Designing a nanobody against a phosphogluconate dehydrogenase domain

A glutamate on a short link between helices was the landmark of this site, a charged side chain among nonpolar neighbours, with an extended loop nearby. It belonged to a phosphogluconate dehydrogenase C-terminal domain-containing protein from Alphaproteobacteria. Every structure and effect on binding here came from computation, so each is a plausible estimate rather than a measurement.

The target sequence: MAKAIYAPVRQTYRVTVEQLAYLEPGLSETVCASLLVVMKQAMDECVKQGISEECAKDFLLGHMNILGAVIFGVQEGQFSDACNKAIEFGIPALMKDDWKRVFDQQEIMDSIKRIT

The starting nanobody: QVQLQESGGGLVQAGGSLRLSCAASGNTRNINGMGWYRQAPGKERELVAGITSSGIIVYADSVKGRFTISRDNAKNTVYLQMNSLKPEDTAVYYCAVAGFLHRVVYGKASYWGQGTQVTVSS

Predicted structure:
């Protein structure tokens, strides 16, 4: 019986240095980390209403897991009609119309300079 | 603080292979970018390859197709498999790590290894 330390075979993705900038910091920090900060602030608003921090945290993390699995196609399903109505309100309320500008090439290059 | 332990360098004939390893220890929770640089005598240090914990990889053109970078996230260890080695690959190879891969790629890594010599003889 051969025992070997298996390095996990991971899906890997080769990119150019320019493409890397769209993933890091573009996707992972400018968008993902920024939205996580906003989600934390939203949780704190719930806590102000007397909801315990542990309850609000567990509720939010549970919904991120469920909704993330559905929207990214990891799990079969669709958002409910009520969820979609909330999204129709939520996106314009939370985002500037031109938010995708953060992926313009010059903005990406400037983002690299800010964090290096 | 992060400590880097490199291994796997040595002398090999042209056409041969070597596998470099670099284990990071200490306060590693903020290390996402890991990679390898090399510096030949009389030359500037150059990026060889880099990898994120999620598997995003970059390679220098000079090693594409011959070298393979990988990592074991559980061990905080990055590897460089070097195949089809040429005398031009002779250099000191340095492990480099940072919170983000782009810092490694632009030569601004937070921590650098002490280097391991790779010598490829004809």
């Amino acid at each position: 019986m051969a025992k070997a330390i298996y390095a996990p075979v991971r899906q890997t993705y080769r990119v150019t240095v320019e493409q890397l900038a769209y993933l890091e910091p573009g996707l992972s920090e400018t968008v993902c980390a920024s939205l996580l900060v906003v989600m934390k602030q939203a949780m704190d608003e719930c806590v102000k209403q007397g909801i315990s921090e542990e309850c609000a945290k567990d509720f939010l993390l549970g919904h991120m897991n469920i909704l993330g699995a559905v929207i990214f196609g990891v799990q079969e399903g669709q958002f409910s009609d009520a969820c979609n109505k909330a999204i129709e309100f939520g996106i314009p309320a939370l985002m500037k119309d031109d938010w995708k500008r953060v992926f313009d090439q010059q903005e990406i290059m400037d983002s690299i300079k800010r964090i290096t | 603080q992060v400590q880097l332990q490199e291994s796997g360098g040595g002398l090999v004939q042209a056409g041969g292979s070597l596998r470099l390893s670099c284990a990071a220890s200490g306060n590693t929770r903020n290390i996402n970018g890991m990679g390898w640089y090399r510096q030949a005598p009389g030359k500037e240090r150059e990026l060889v390859a880099g990898i994120t914990s999620s598997g995003i990889i970059v390679y220098a053109d000079s090693v594409k197709g011959r070298f393979t970078i990988s990592r074991d996230n559980a061990k905080n260890t990055v590897y460089l498999q070097m195949n089809s080695l040429k005398p031009e690959d002779t250099a000191v190879y340095y492990c480099a790590v940072a919170g983000f891969l782009h810092r490694v790629v632009y030569g601004k890594a937070s921590y650098w290894g002490q280097g391991t010599q790779v010598t490829v003889s004809s």

Residues are numbered sequentially along each chain, without an antibody numbering scheme. In the starting model, the binder's CDR2 ran alongside the target's loop from Thr12 to Val15. Its CDR3 met that glutamate, Glu24, and the surface around the target's Leu20 and Ile112. Each variant was built on the best design so far, the incumbent, and compared with it.

1. Incorporating Tyr59Asp in CDR2 was predicted to boost affinity. The binder's tyrosine had rested against the target's Arg14, and aspartate kept that contact while adding a salt bridge. A negative charge beside the positive arginine probably explained the gain, and this variant became the incumbent.

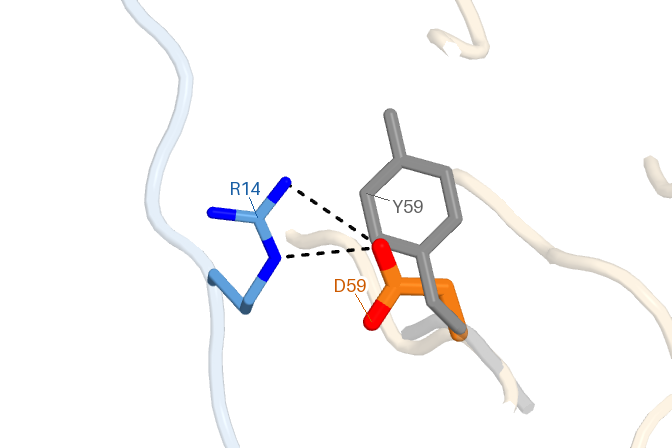
Tyr59Asp beside Arg14, with the old side chain gray, the new one orange and target residues blue. In every panel, a dashed line is a polar contact in that particular model; the description keeps to bonds found in a majority of the models.

2. The variant carrying Ser54Phe and Ile56Phe in CDR2 was modelled as a weaker binder. Position 54 only grazed the target's Val9 and Gln11, before and after. Ile56 had nestled against the target's Tyr13, Val15 and Leu23, whereas phenylalanine lost Val15. The flat ring may have fitted poorly, though neither mutation was tested alone. Both were dropped.

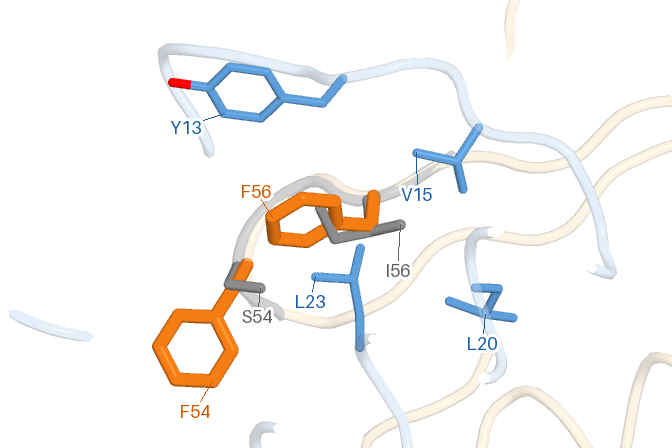
Ile56Phe and Ser54Phe with the target's Tyr13, Val15, Leu20 and Leu23.

3. Following Arg103Leu in CDR3, the complex showed essentially unchanged predicted binding. Arginine had leaned on the target's Thr116, while leucine only brushed it and Ile115. The binder's His102 also picked up the target's Pro25. Arginine's charge seemed dispensable, but with no gain the incumbent stayed.

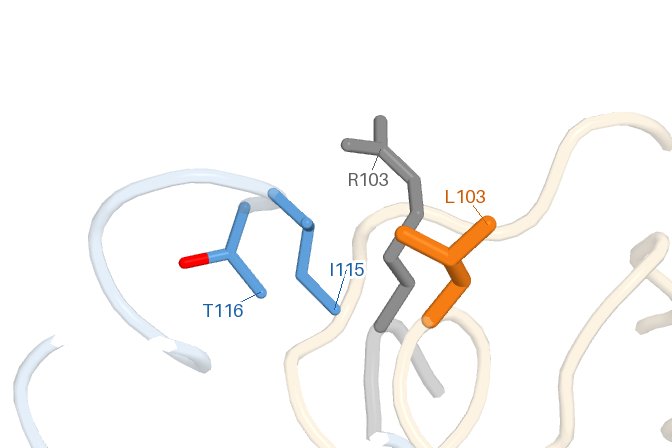
Arg103Leu near the target's Ile115 and Thr116.

4. With Asp59Tyr and Arg103Ala in place, the binder was predicted to underperform the incumbent. Restoring tyrosine removed the salt bridge to the target's Arg14, and alanine at 103 lost Thr116 without finding another steady partner. The first variant suggested that the reversion could explain the decline, leaving alanine's share unknown. Neither was kept.

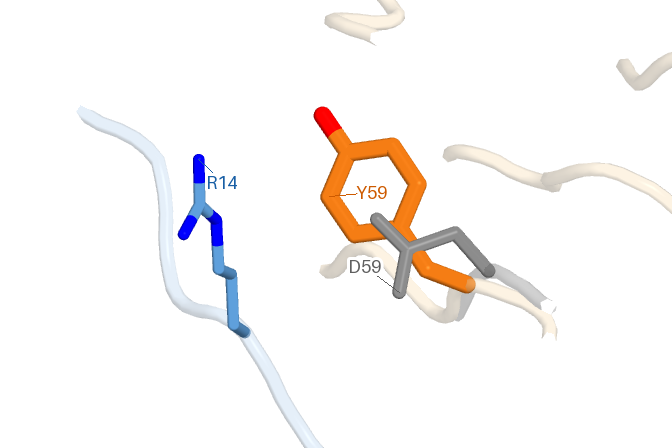
Asp59Tyr beside the target's Arg14.

5. Incorporating Gly55Val in CDR2 was expected to reduce affinity sharply, and it was discarded. Valine retained glycine's backbone hydrogen bond to the target's Tyr13 and reached Val9. However, the binder's Ile56 lost its side-on contact with Tyr13, and framework Arg71 lost both its backbone bond and its packing with Val9. A branched side chain probably crowded a spot where glycine had let the chains lie close.

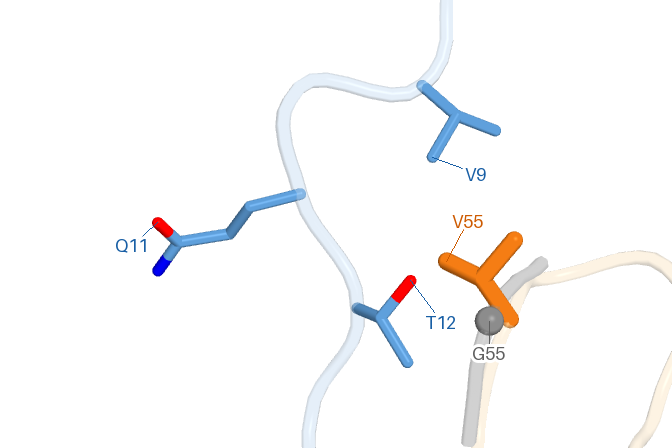
Gly55Val with the target's Val9, Gln11 and Thr12.

6. The Val58Ile and Asp59Asn variant was computed to be about as effective a binder as the incumbent, which stayed. Isoleucine added the target's Thr16 to valine's contacts with Val15, Val17 and Leu20. Asparagine replaced the salt bridge to Arg14 with a hydrogen bond. Either a neutral polar partner sufficed for the arginine, or the extra packing offset a loss.

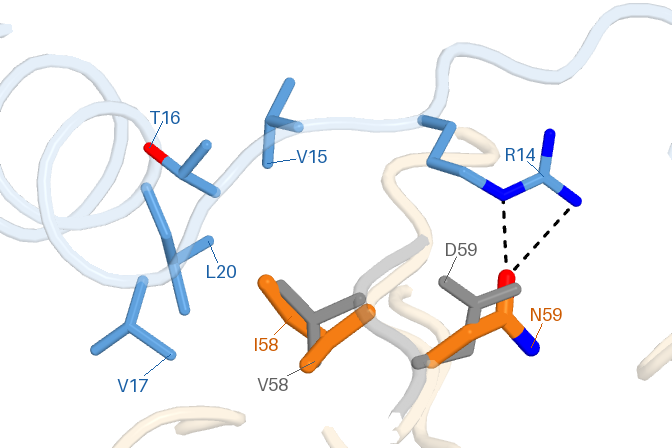
Val58Ile and Asp59Asn with the target's Arg14 through Val17 and Leu20.

7. Following Ser53Ala in CDR2, modelled binding was much the same. Both residues merely skimmed the target's Val9, so the serine hydroxyl apparently contributed little to the interface. Alanine was not adopted.

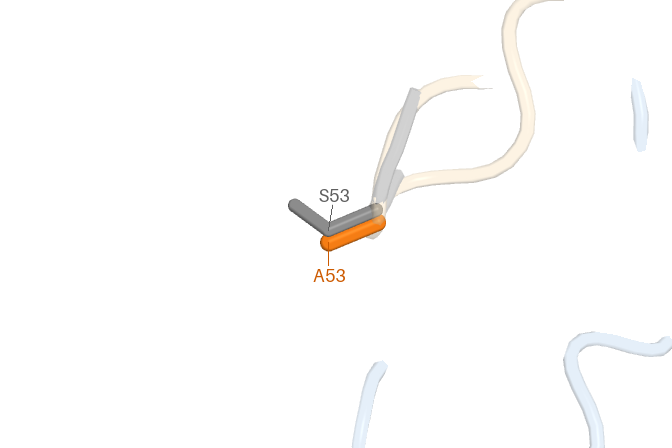
Ser53Ala, with no target residue near enough to draw.

8. With His102Phe in CDR3, the binder appeared in the prediction to match the incumbent. Histidine had touched the target's Leu20, Ala21 and Ile112 and hydrogen bonded with Glu24. Of those interactions, phenylalanine kept only the bond from its own backbone to Glu24, and lay instead against Glu24, Pro25, Ile115 and Thr116. The binder's Val105 gained Leu20. The exchange seemed to balance out, and histidine remained.

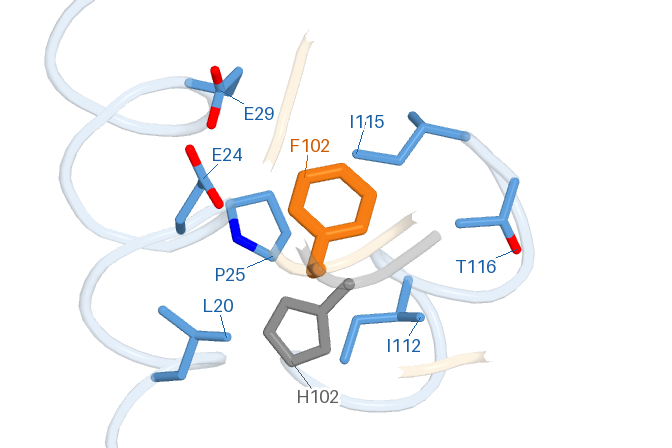
His102Phe among target residues including Leu20, Glu24, Pro25 and Ile115.

9. Incorporating Gly55Glu was predicted to lower affinity. Glutamate preserved the backbone bond to the target's Tyr13, contacted Val9 and Thr12, and hydrogen bonded to Thr12. Yet the binder's Arg71 again lost its hold on Val9. Since a polar side chain had cost something too, the likely problem was room or backbone geometry, and glycine stayed.

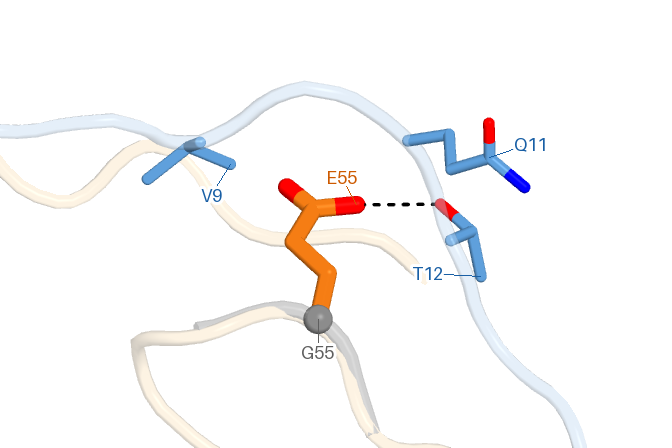
Gly55Glu with the target's Val9, Gln11 and Thr12.

10. As a variant of the incumbent, Ser53Pro with Gly55Arg was a weaker binder in the model. Proline gave up serine's faint contact with the target's Val9. Arginine kept the Tyr13 backbone bond and lay against Thr12, while the binder's Arg71 once more parted from Val9. This echoed the other glycine replacements, although proline may have contributed. Both were set aside.

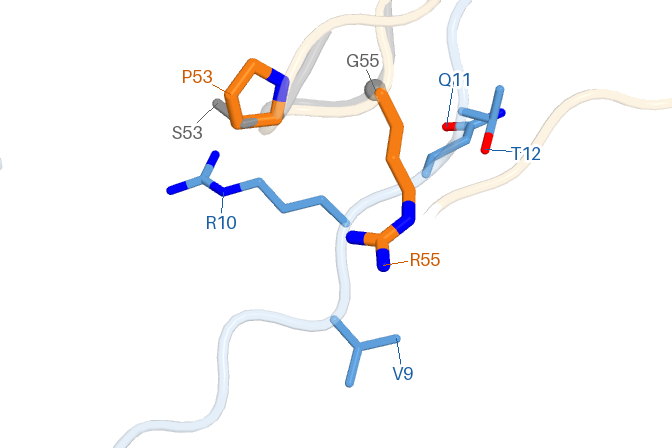
Gly55Arg and Ser53Pro near the target's Val9 through Thr12.

11. Following His102Ile, the complex showed improved predicted binding. Isoleucine kept histidine's contacts with the target's Leu20, Ala21 and Ile112, added Ile115, and held on to the backbone bond to Glu24. Histidine's other hydrogen bonds to Glu24 disappeared. A branched aliphatic residue presumably suited this nonpolar patch better than a polar ring, and the variant became the incumbent.

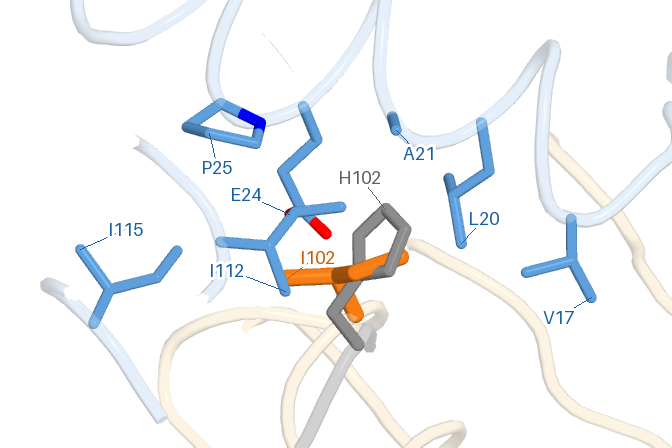
His102Ile among target residues including Leu20, Ala21, Glu24, Ile112 and Ile115.

12. With Val58Leu and Asp59Glu in place, the binder was expected to roughly equal the incumbent. Leucine retained the target's Leu20 but lost Val15. Glutamate maintained the salt bridge to Arg14 without aspartate's close packing. These conservative mutations seemed tolerable together, but were not carried forward.

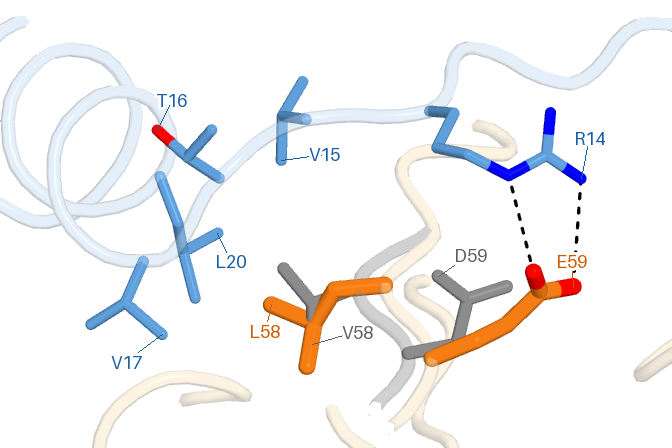
Val58Leu and Asp59Glu with the target's Arg14 through Val17 and Leu20.

13. Incorporating Ile57Leu in CDR2 and Phe100Met in CDR3 was computed to raise affinity. Leucine preserved the backbone bonds to the target's Tyr13 and Val15 and the contact with Thr12, and also reached Arg14. Flexible methionine added Pro25 to phenylalanine's contacts with Glu24, Glu29 and Ile115, though the binder's Ile102 lost Ile115. Either mutation might have improved the fit, and both entered the new incumbent.

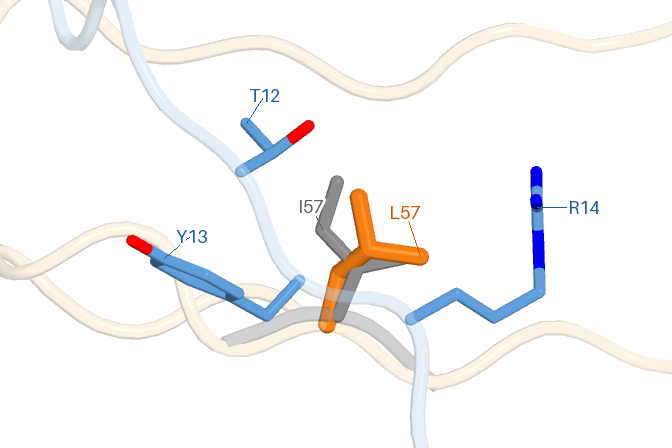
Ile57Leu with the target's Thr12, Tyr13 and Arg14.

14. The Arg103Tyr variant was predicted to bind more weakly and was dropped. In this incumbent, arginine hydrogen bonded to the backbone of the target's Ile115. Tyrosine did so too and pressed against Ile115 and Thr116, but the binder's Lys108 lost Thr116. The ring may have displaced a more useful contact than those it made.

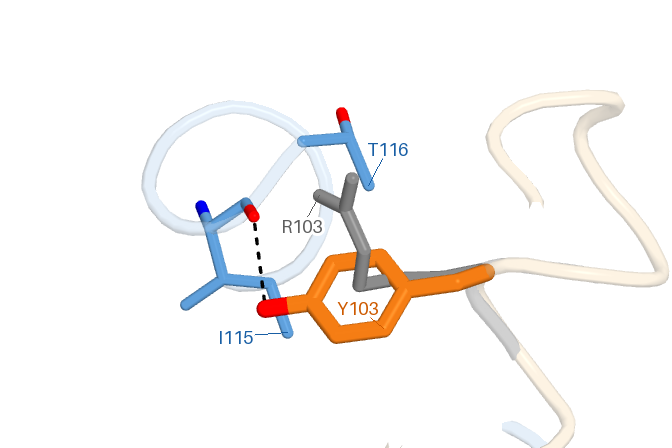
Arg103Tyr beside the target's Ile115 and Thr116.

15. Following Ile102Phe, modelled binding was impaired, so isoleucine stayed. Phenylalanine kept the backbone bond to the target's Glu24 but again left Leu20, Ala21 and Ile112 for Glu24, Pro25, Ile115 and Thr116. The binder's Lys108 also lost Thr116. The ring had only matched histidine earlier, and it apparently could not settle where isoleucine did.

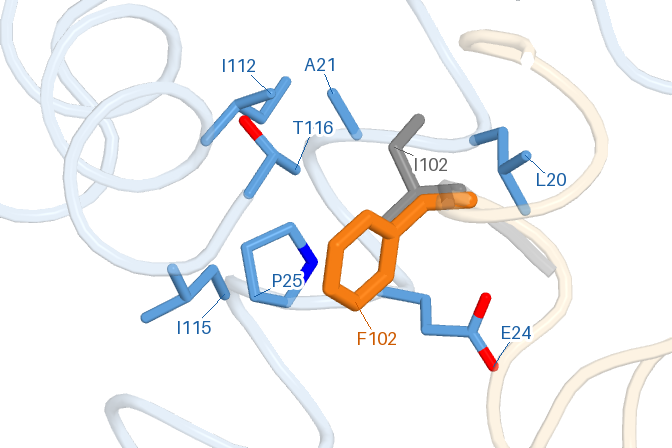
Ile102Phe among target residues including Leu20, Ala21, Glu24, Ile112 and Thr116.

16. With Ser53Ile in place, the binder appeared to be level with the incumbent in predicted affinity, and serine was retained. Isoleucine came only marginally into contact with the target's Tyr6 and with Val9, which serine had also grazed. The binder's Arg71 lost its backbone bond to Val9, suggesting that this bond alone did not explain the glycine results.

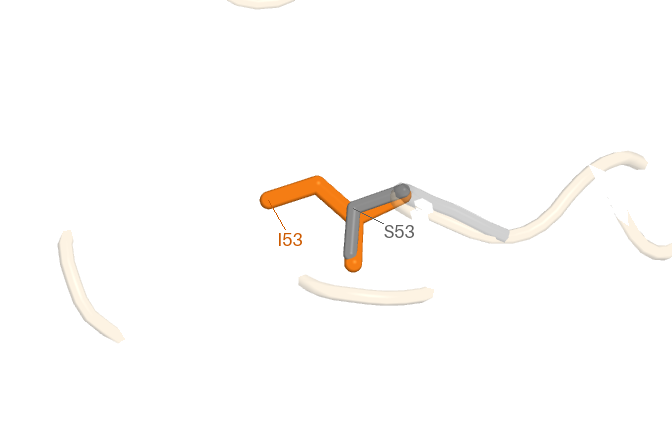
Ser53Ile, with no target residue near enough to draw.

17. Incorporating Leu101Ile and Tyr106Arg in CDR3 was expected to reduce affinity. Isoleucine kept the target's Leu20 and the backbone bond to Glu24, and now leaned on Glu24 too. Arginine added Thr116 to tyrosine's Ile112 contact. Elsewhere the binder's Val105 gained Leu20, but Ile102 lost it, Lys108 lost Thr116, and Asn32 in CDR1 lost its hydrogen bond to Glu24. The loop seemed to have shifted unfavorably through one mutation or both, and neither was kept.

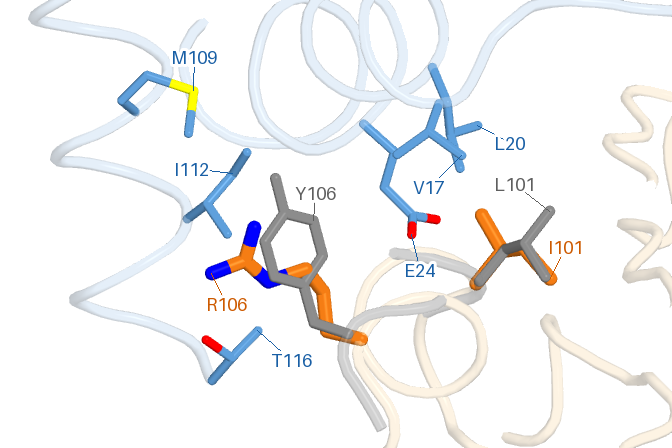
Tyr106Arg and Leu101Ile with target residues including Leu20, Glu24, Ile112 and Thr116.

18. As a variant of the incumbent, Ile102Val was an about equally effective binder by prediction. The shorter valine kept the target's Ile112 and the backbone bond to Glu24, lost Leu20 and Ala21, and gained Ile115. Neighbours may have compensated, as the binder's Val105 reached Leu20 and Tyr106 reached Val17. Isoleucine remained.

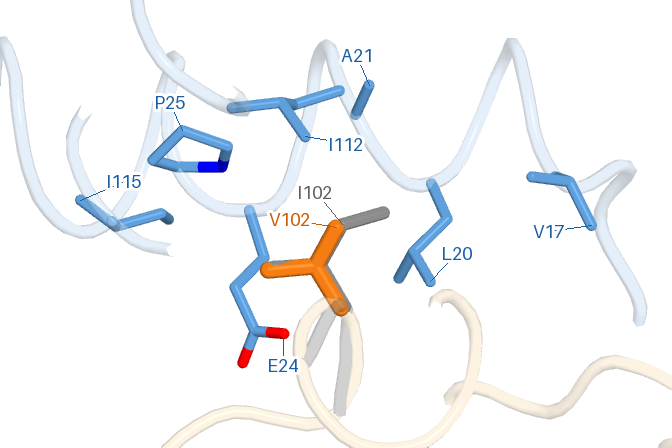
Ile102Val among target residues including Val17, Leu20, Ala21, Ile112 and Ile115.

19. Following Ile56Leu and Leu57Gln, the complex showed poorer computed binding. Leucine at 56 held the target's Val15 and Leu23 but traded Tyr13 for Leu20. Glutamine kept the backbone bonds and the Arg14 contact but lost Thr12, and the binder's Asn32 lost its bond to Glu24. Looser packing along the target loop was a plausible cause, though the mutations could not be separated. Both were dropped.

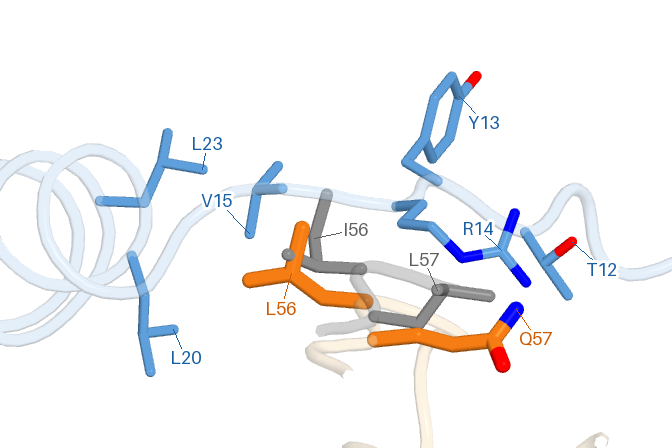
Leu57Gln and Ile56Leu with the target's Thr12 through Val15, Leu20 and Leu23.

The best design overall was variant 13, carrying Ile57Leu, Tyr59Asp, Phe100Met and His102Ile. It was predicted to bind far better than the starting nanobody, with moderate confidence in the modelled interface.

The final sequence: QVQLQESGGGLVQAGGSLRLSCAASGNTRNINGMGWYRQAPGKERELVAGITSSGILVDADSVKGRFTISRDNAKNTVYLQMNSLKPEDTAVYYCAVAGMLIRVVYGKASYWGQGTQVTVSS

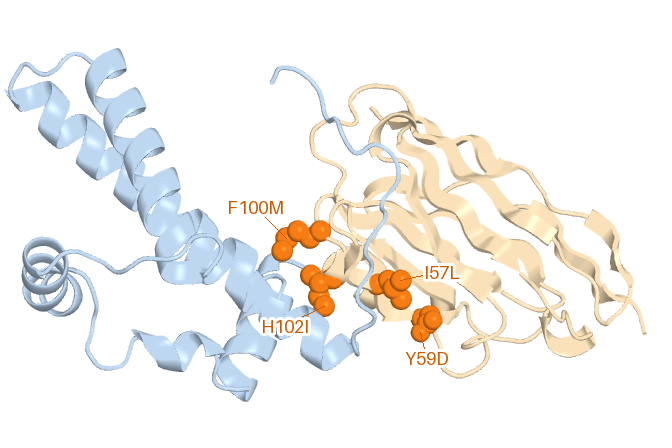
The final complex, with the target pale blue, the binder pale orange and side chains that differ from the start as orange spheres.

Along this target's extended loop, the predictions favored close backbone pairing with Tyr13 and Val15. That went with glycine at binder position 55, isoleucine at 56 and aliphatic residues at 57 and 58. Position 59 did well with aspartate facing the target's Arg14, while glutamate and asparagine held level in paired mutations.

Around the target's Glu24, they favored hydrogen bonds from the binder's Asn32 and the backbone of 101 and 102, with isoleucine or valine at 102 against the nonpolar patch. Leu57 and Met100 were supported only as a pair. They disfavored any tested side chain at 55, rings at 59 and 102, tyrosine at 103, and the paired mutations that replaced Ile56 or Leu101 and Tyr106. Above all, they argued against new contacts that pulled neighbouring binder residues off the target.